# Reading a minibinder interface on a gluconate 2-dehydrogenase subunit 3 family protein

A tyrosine, with a ring for nonpolar neighbours and a hydroxyl for polar ones, was the most distinctive residue of this site. It belonged to a gluconate 2-dehydrogenase subunit 3 family protein from Chloroflexota, the target for a 77-residue helical minibinder. Nothing was measured, and all structures and outcomes here came from computational prediction.

Target sequence: MSDAPAALDDQDFMDALFDLVIPPSASGELPGAGALGLSAAVATALQADPLLGPLVEAGVQAVREAALTQHPEGLPSMTPQAGTKVIEAQLNSSHPLLIMGLARYLYAAYYQHPRILEGIGELPRPPFPEGFDVEETDAGLLEKLQARRKTL

Starting binder: SELEDDFFKQLVRNAKDEEIVRRSLRFFVIGAASMGNPEELKYLRRLFKRKAKESGLSEPTKKKLIKIIDDVFDEFS

Predicted structure:
């Protein structure tokens, strides 16, 4: 039966997985990654990546299935300790690059979220009127110039 | 590799949150160890420590990150 929803599309599972990768801070100051509604954007980004997408998709599917063999409601219903062990078992067996591949998109989404930027002291206030914060503009411009150089 | 460089860049972004750094690095090292090349683990430890030393992080944060790297890799020695 391969018609169960794909793990990347299972929001409850992916949110639980994200909380194991980036848990809530001990102080309560920062939420875990599973609380920020990131699953759809991360899944979309992965599905658009022809190298990491299939790699991460296979790995998260294996984590989801392994969690279900241990708990009938799967990863969302498991303790953080038990869920972490499920992830580690997959890393130690058939999916060694799962977390490194996932992290490219998960960390980018997490640390761009306004709630996280505010919490770490990097306020998300635009540098407007603007472009006045030239350093941030310079970083983005540099990336665009580097990309254009590659296409030339 | 480019994936390793990208992963280390994310560790630097997280350097102030020791738990996230330890967790992420541990997941990475488990994966690397499962691929079965102990010389690769030695190389990766040296690589990450070098990248930490060459980073723009403050000296106290560099020392903390290097200790975390050694602590995590020691679990697999």
């Amino acid at each position: 039966m391969s018609d169960a929803p794909a793990a990347l599309d299972d929001q409850d599972f992916m949110d639980a997985l994200f909380d194991l990768v980036i848990p809530p801070s001990a102080s309560g100051e920062l939420p875990g990654a599973g609380a920020l509604g990131l699953s759809a954007a991360v899944a979309t980004a992965l599905q658009a990546d022809p190298l990491l997408g299939p790699l991460v998709e296979a790995g998260v599917q294996a984590v989801r299935e392994a969690a279900l063999t241990q708990h009938p409601e799967g990863l969302p219903s498991m303790t953080p300790q038990a869920g972490t062990k499920v992830i580690e078992a997959q890393l130690n067996s058939s999916h060694p690059l799962l977390i490194m591949g996932l992290a490219r998109y998960l960390y980018a989404a997490y640390y761009q979220h306004p709630r996280i930027l505010e919490g770490i002291g990097e306020l998300p206030r635009p540098p407007f009127p603007e472009g006045f914060d030239v350093e941030e503009t310079d970083a983005g411009l540099l990336e665009k110039l580097q990309a254009r150089r590659k296409t030339l | 590799s480019e994936l390793e460089d990208d992963f280390f860049k994310q560790l630097v972004r997280n350097a102030k949150d020791e738990e996230i750094v330890r967790r992420s690095l541990r997941f990475f090292v488990i994966g690397a160890a499962s691929m079965g090349n102990p010389e690769e683990l030695k190389y990766l430890r040296r690589l990450f420590k070098r990248k930490a030393k060459e980073s723009g992080l403050s000296e106290p944060t560099k020392k903390k990150l290097i200790k975390i790297i050694d602590d995590v890799f020691d679990e697999f020695s």

The tyrosine was the target's Tyr107. The binder's first helix lay along the target's Met100, Arg104, Tyr107 and Tyr111, while its second reached across Thr84, Glu88 and Leu91 to Pro96 and Leu97. Each step changed the baseline, meaning the best design up to that point, and was compared with it.

## 1. Pro60→Arg

For Pro60→Arg, the predicted effect on binding was essentially none. This position in the binder's fourth helix made no lasting contact with the target as either proline or arginine. The pose shifted, but the new charge found no partner, and the baseline stayed.

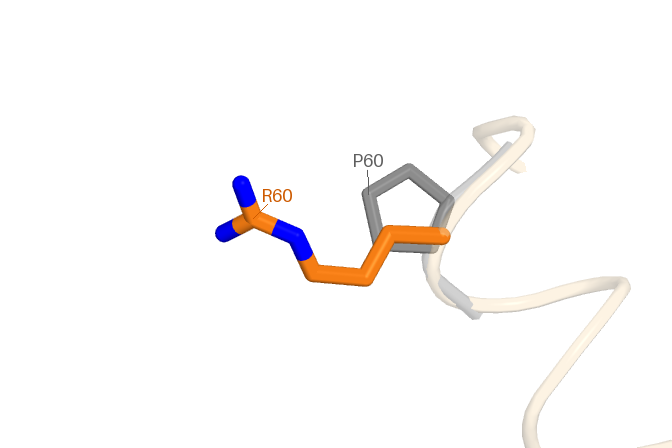
Pro60→Arg, with the old binder overlaid on the new pose, the old side chain gray and the new one orange; target residues, blue in these close-ups, are too distant to appear. In every panel, a dashed line is a polar contact in that particular model; the text goes by what most predictions agree on, which may be fewer bonds.

## 2. Ile30→Arg

With Ile30→Arg, the model called binding greatly weakened. On the second helix, isoleucine had rested against the target's Glu88, Leu91 and Asn92. The variant could not be placed reliably, so its contacts were unknown. A long, charged side chain probably suited this spot poorly despite the nearby glutamate. Isoleucine was retained.

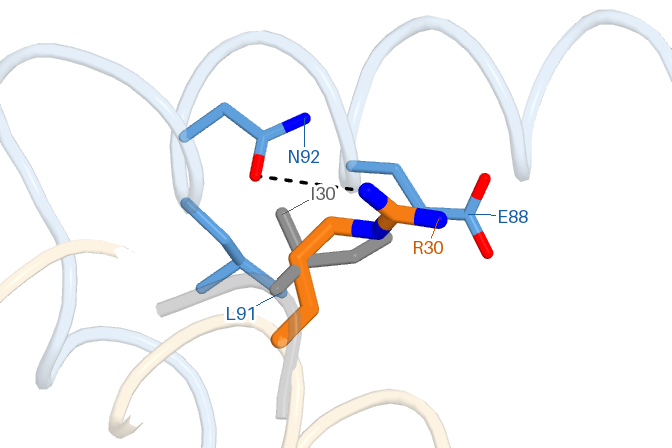
Ile30→Arg beside the target's Glu88, Leu91 and Asn92.

## 3. Gln10→Asn

The Gln10→Asn variant was expected to bind about as tightly as the baseline. Both amides lay against the target's Tyr107 from the first helix. As the pose shifted, binder Ile20 gained contact with target Pro23, while binder Arg23 lost that contact and its hydrogen bond to Thr84. The change was not kept.

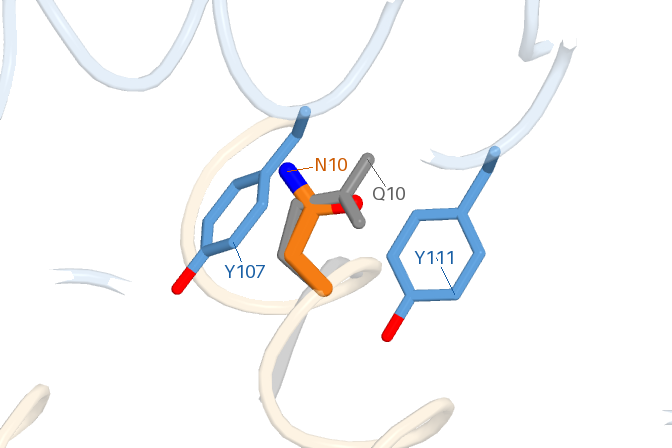
Gln10→Asn near the target's Tyr107 and Tyr111, with the old binder overlaid on the new pose.

## 4. Leu3→Ala

The model's guess was that Leu3→Ala left binding about the same. Leucine, near the start of the first helix, had leaned on the target's Met100. Alanine only grazed Tyr107, in a different pose. The leucine contact therefore seemed dispensable at this stage, although the rearrangement blurred the comparison. Leucine stayed.

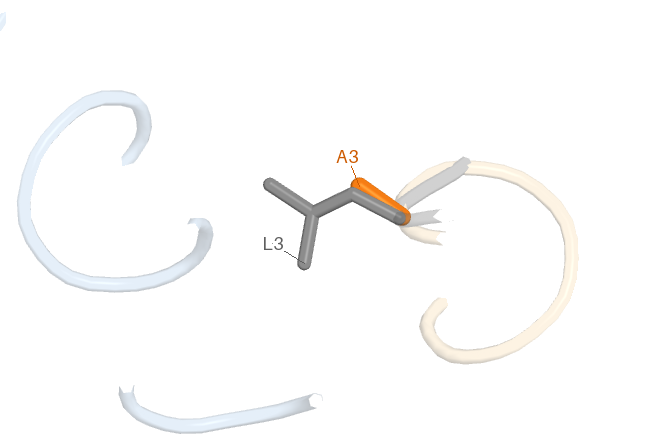
Leu3→Ala, with the old binder overlaid on the new pose and no target residue near enough to show.

## 5. Leu3→Pro + Phe27→Glu

Leu3→Pro + Phe27→Glu sharply weakened predicted binding, and no dependable pose emerged. Leu3 had touched the target's Met100, while Phe27 on the second helix had nestled among Thr84, Ile87, Glu88, Leu91 and Ile99. A carboxylate in that largely nonpolar hollow, beside another glutamate, was a plausible culprit. Proline can also disturb a helix, however, and neither change was tested alone. Both were discarded.

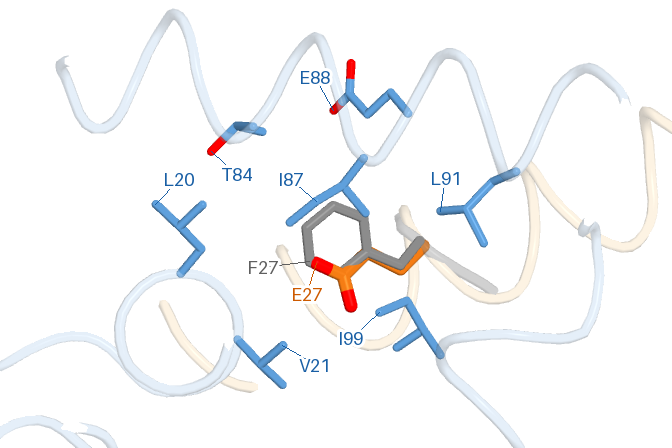
Phe27→Glu, with the variant overlaid on the earlier pose, among target residues including Ile87, Glu88, Leu91 and Ile99.

## 6. Asn14→His + Phe28→Tyr

For Asn14→His + Phe28→Tyr, predicted binding moved in neither direction. On the first helix, histidine preserved the asparagine's packing and hydrogen bond with target Tyr111 and also reached Tyr110. On the second, tyrosine lay against Met100 as phenylalanine had. The pose shifted, bringing binder Ile20 onto target Pro23. Opposing effects could have cancelled within the pair, which was not adopted.

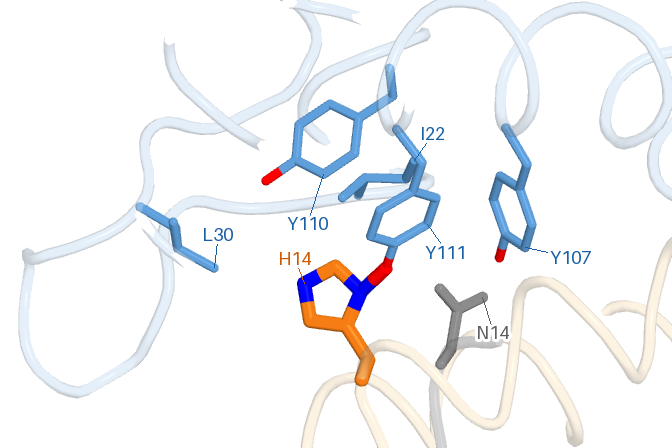
Asn14→His among the target's Ile22, Leu30, Tyr107, Tyr110 and Tyr111.

## 7. Arg26→Ala

With Arg26→Ala, the prediction was weaker binding than the baseline. Arginine on the second helix had formed a salt bridge with the target's Glu88, whereas alanine held no sustained contact. Binder Ile20 met target Pro23 in the shifted pose, but this apparently did not make up for leaving the glutamate without that partner. Arginine remained.

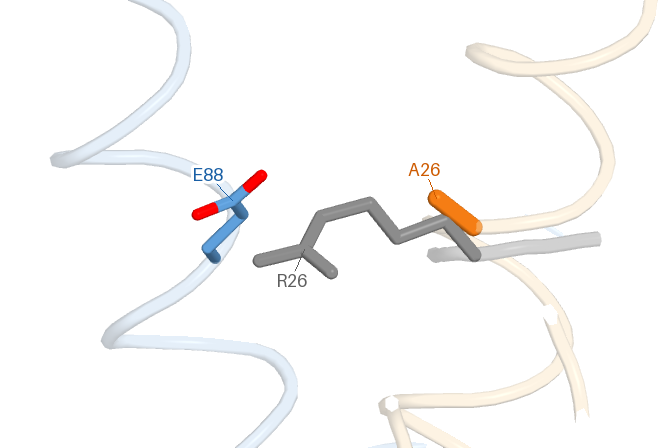
Arg26→Ala opposite the target's Glu88.

## 8. Ser24→Ala

The Ser24→Ala variant was expected to bind more tightly than the baseline. Serine on the second helix had hydrogen-bonded to the target's Tyr107, and alanine packed against that residue instead. A hydrogen bond must repay the cost of stripping water from its partners, so a methyl group may have been the better bargain. Alanine also favors helices. This variant became the baseline.

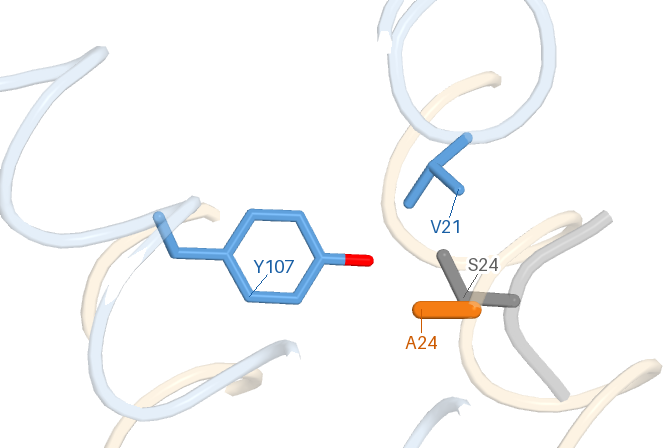
Ser24→Ala beside the target's Val21 and Tyr107.

## 9. Gln10→Asn

The model's guess for Gln10→Asn, now alongside Ala24, was roughly unchanged binding. Position 10 still contacted the target's Tyr107. In the shifted pose, binder Leu3 met Arg104, Ile20 met Pro23, and Asp17 hydrogen-bonded to the backbone of Ala26. Meanwhile, binder Arg23 lost its bond to Thr84 and Ala24 left Tyr107. Gains and losses seemed to balance, and glutamine stayed.

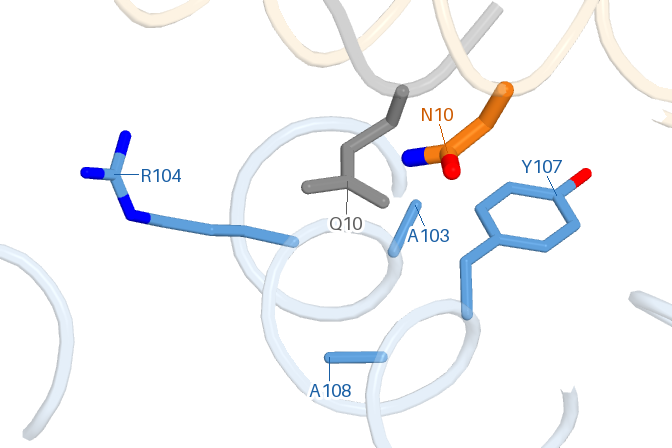
Gln10→Asn near the target's Ala103, Arg104, Tyr107 and Ala108.

## 10. Met35→Tyr

Met35→Tyr weakened modelled binding. Both side chains, at the far end of the second helix, sat against the target's Pro96 and Leu97, so the contacts did not explain the loss. Flexible methionine may simply have followed this nonpolar surface better than a rigid ring. Methionine was kept.

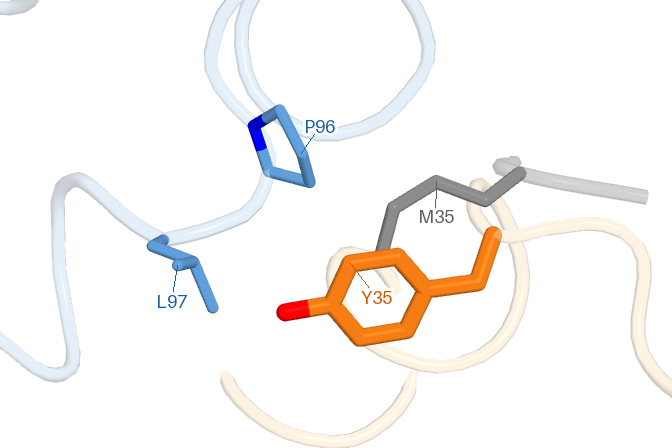
Met35→Tyr against the target's Pro96 and Leu97.

## 11. Phe28→Tyr

For Phe28→Tyr alone, the predicted direction of binding was downward. The ring still touched the target's Met100, although the pose shifted, and the contacts offered no clear cause. The hydroxyl may have been awkward in nonpolar surroundings. If so, that cost had been absent or masked in step 6, where the binder carried His14 and Ser24. Phenylalanine stayed.

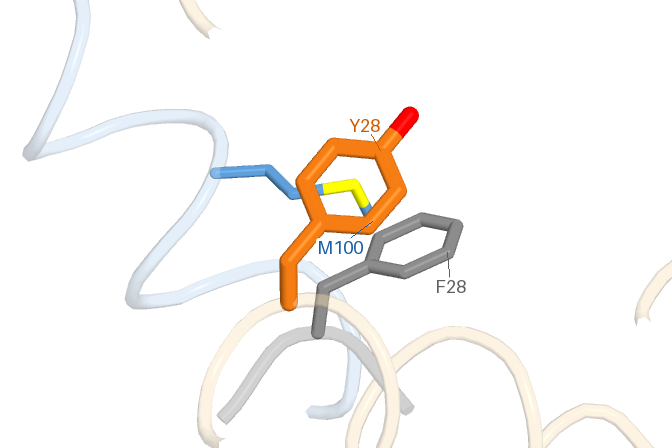
Phe28→Tyr beside the target's Met100.

## 12. Glu4→Leu + Arg23→Tyr

With Glu4→Leu + Arg23→Tyr, the model called binding much weaker. Position 4 on the first helix merely brushed the target's Met100 before and after. On the second helix, tyrosine kept the arginine's contact with Pro23 but lost its hydrogen bonds to Thr84 and the Leu20 backbone as the pose shifted. Those losses suggested an explanation, though the pairing prevented firm attribution. Neither change was kept.

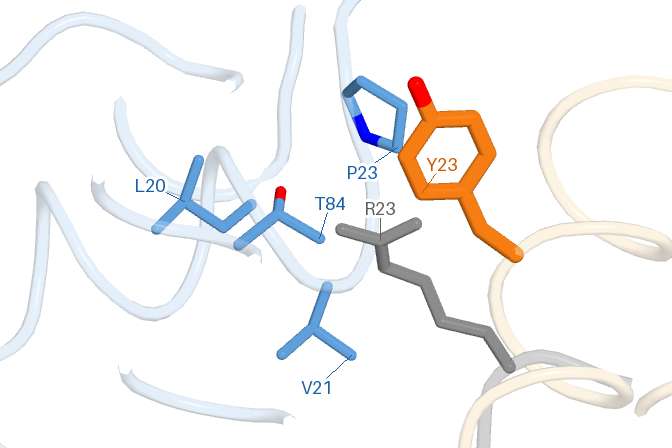
Arg23→Tyr among the target's Leu20, Val21, Pro23 and Thr84.

## 13. Arg26→Tyr

The Arg26→Tyr variant was expected to hold the target about as well as the baseline. Tyrosine replaced the salt bridge to target Glu88 with a hydrogen bond and packing, while binder Phe27 slipped away from that glutamate in the shifted pose. Read with step 7, this suggested that reaching Glu88 with a hydrogen-bond donor mattered more than charge itself. Arginine remained.

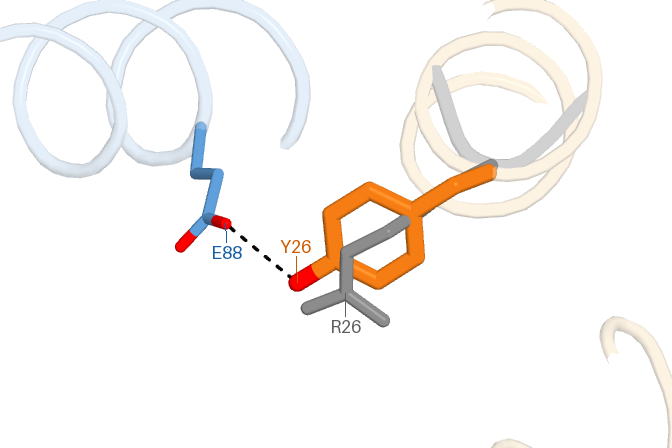
Arg26→Tyr beside the target's Glu88, with the old binder overlaid on the new pose.

## 14. Arg13→Leu + Ser34→Lys

The model's guess was that Arg13→Leu + Ser34→Lys greatly strengthened binding. On the first helix, arginine had only skimmed the target's Tyr111 and Phe132, whereas leucine settled against nonpolar Leu30 and Ile120. On the second, serine had touched Asn92 and hydrogen-bonded to the Leu91 backbone. Lysine bonded to the Asn92 backbone instead and stretched along Asn92, Ser93 and Pro96.

The pose shifted too. Binder Leu3 gained Ala103 and Asp6 gained Tyr107 and Tyr111, while Gln10 lost its packing on Tyr107 and Asn14 let go of Tyr111. Either change, or both, could have driven the gain. The pair entered the baseline together.

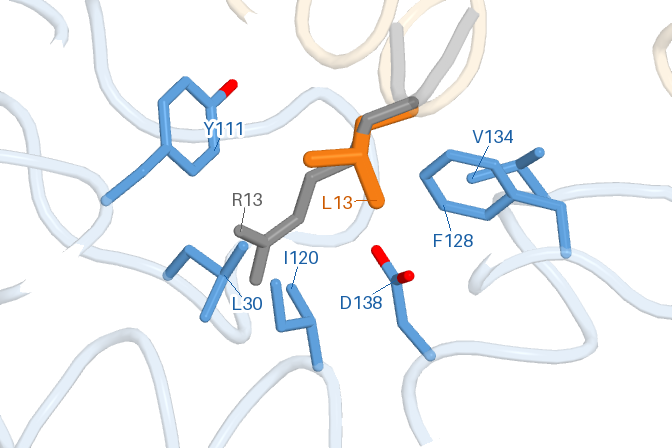
Arg13→Leu near target residues including Leu30, Tyr111 and Ile120, with the old binder overlaid on the new pose.

## 15. Lys16→Gly

Lys16→Gly greatly reduced predicted binding. Lysine, in the loop between the first two helices, had touched the target's Asp133, and glycine made no persistent contact. The pose shifted: binder Leu3 left Ala103, and Asp6 traded both tyrosines for a salt bridge with Arg104. Binder Gln10 and Leu13 picked up Tyr107 and Leu145, respectively. Glycine may have loosened the loop that positioned the helices. Lysine was retained.

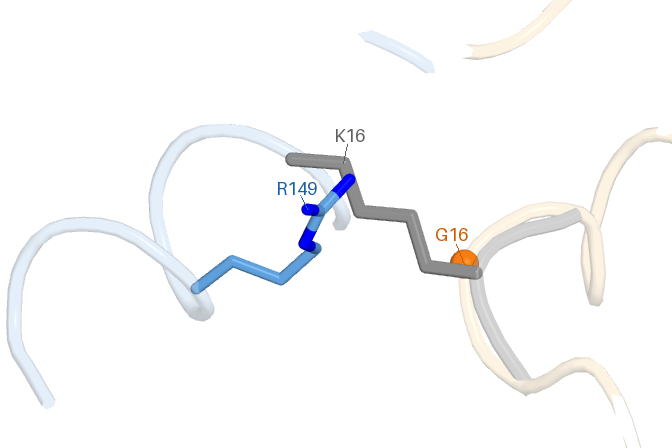
Lys16→Gly with the target's Arg149, the old binder overlaid on the new pose.

## 16. Gln10→Asp

For Gln10→Asp, the predicted direction of binding was upward. In this baseline, glutamine had touched the target's Ile22 and hydrogen-bonded to Tyr107 and the Val21 backbone, while its own backbone bonded to Tyr111. Aspartate packed against both tyrosines and hydrogen-bonded to Tyr111. With the shift in pose, binder Phe27 gained Leu91 and Lys34 lost its bond to the Asn92 backbone.

Similarly sized asparagine had made no difference earlier, so the carboxylate, a strong hydrogen-bond acceptor, may have mattered. Those comparisons used other baselines, however. Asp10 was carried forward.

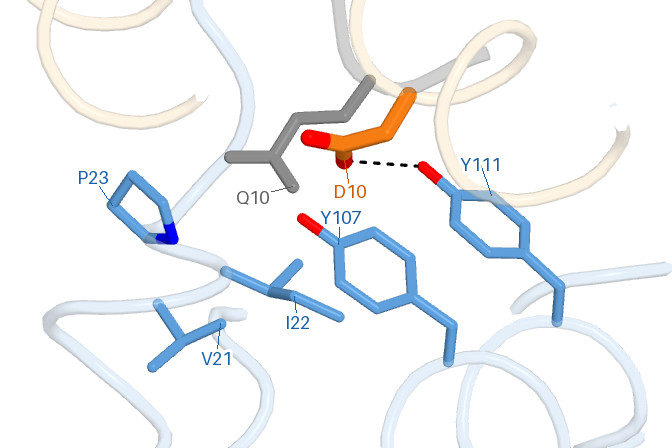
Gln10→Asp among the target's Val21, Ile22, Pro23, Tyr107 and Tyr111.

## 17. Asn14→Ala + Lys16→Gly

With Asn14→Ala + Lys16→Gly, the prediction was far weaker binding. Asn14 had by now come to rest on the target's Ala26, hydrogen-bonding to its backbone. Alanine lay against Tyr111 instead, in a different pose. Lys16 had no stable target contact in this baseline, and glycine only grazed Phe128. A lost bond and a looser loop could both have contributed. The pair was dropped.

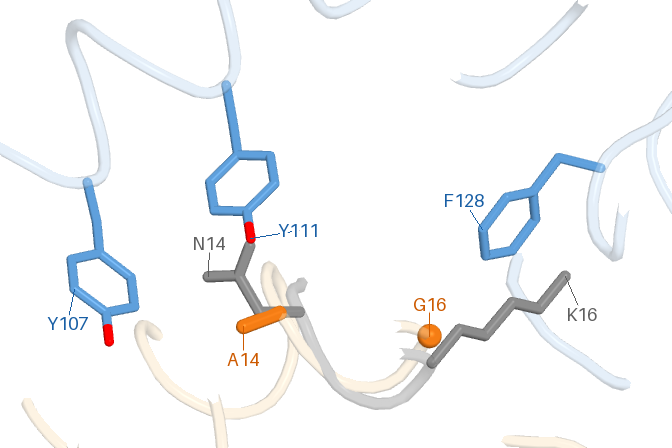
Asn14→Ala + Lys16→Gly near the target's Tyr107, Tyr111 and Phe128, with the old binder overlaid on the new pose.

## 18. Asn14→Ala

The Asn14→Ala variant was expected to bind far more weakly than the baseline, so this change sufficed without the glycine. Position 14 again exchanged the target's Ala26 for Tyr111, losing its hydrogen bond. Binder Leu3 slid from Ala103, Arg104 and Tyr107 to Met100, which Phe7 also met, and Asp6 formed a salt bridge with Arg104. Asparagine probably held the first helix in register, and it stayed.

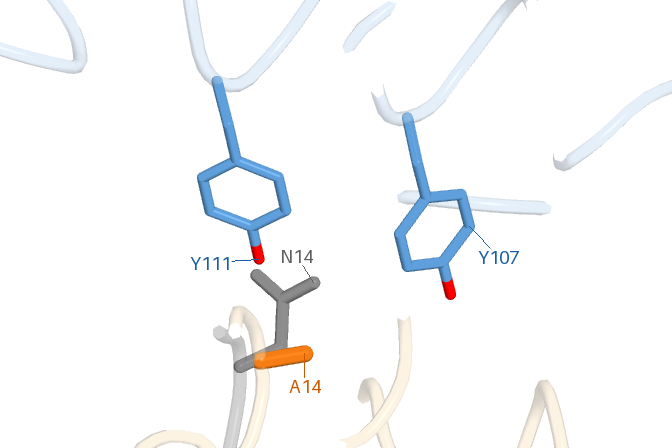
Asn14→Ala near the target's Tyr107 and Tyr111, with the old binder overlaid on the new pose.

## What the target favored

The best design came from step 16 and carried Gln10→Asp + Arg13→Leu + Ser24→Ala + Ser34→Lys. It was predicted to bind far better than the start, with a confidently modelled interface.

Final binder: SELEDDFFKDLVLNAKDEEIVRRALRFFVIGAAKMGNPEELKYLRRLFKRKAKESGLSEPTKKKLIKIIDDVFDEFS

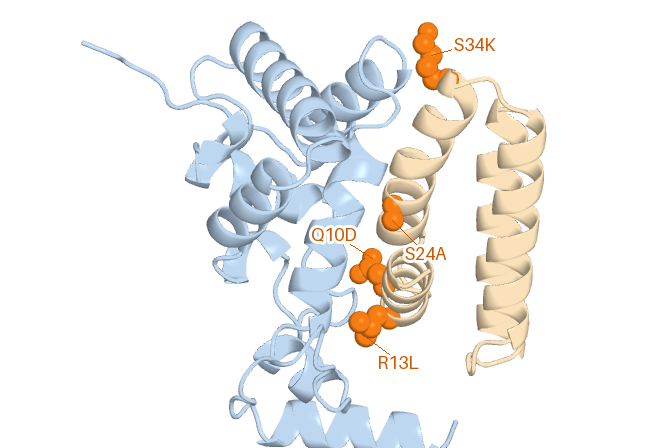
The whole final complex, with the target pale blue, the binder pale orange and side chains that differ from the start as orange spheres.

On the binder's second helix, the predictions favored a nonpolar core: Phe27 among the target's Val21, Ile87, Leu91 and Ile99, Phe28 against Ile99, Met100 and Ala103, Ile30 on Leu91, and flexible Met35 over Pro96 and Leu97. Small, nonpolar alanine was preferred to serine at position 24. Long hydrogen-bond donors suited the rim, with binder Arg23 reaching Thr84 and either arginine or tyrosine at 26 reaching Glu88.

On the first helix, they favored short polar side chains, with Asp10 bonded to the target's Tyr111 and Asn14 to the Ala26 backbone. Binder Leu3, Asp6 and Phe7 joined Asp10 around Tyr107. Nonpolar Leu13, against the target's Tyr111 and Ile120, and long Lys34, along Asn92 to Pro96, were supported only as a pair.

The predictions argued against arginine at binder position 30, glycine at 16, alanine at 26 or, in the final pose, at 14, and tyrosine at 35 or on its own at 28. Glutamate at 27 and tyrosine at 23 also looked worth avoiding, although each was seen only alongside another change.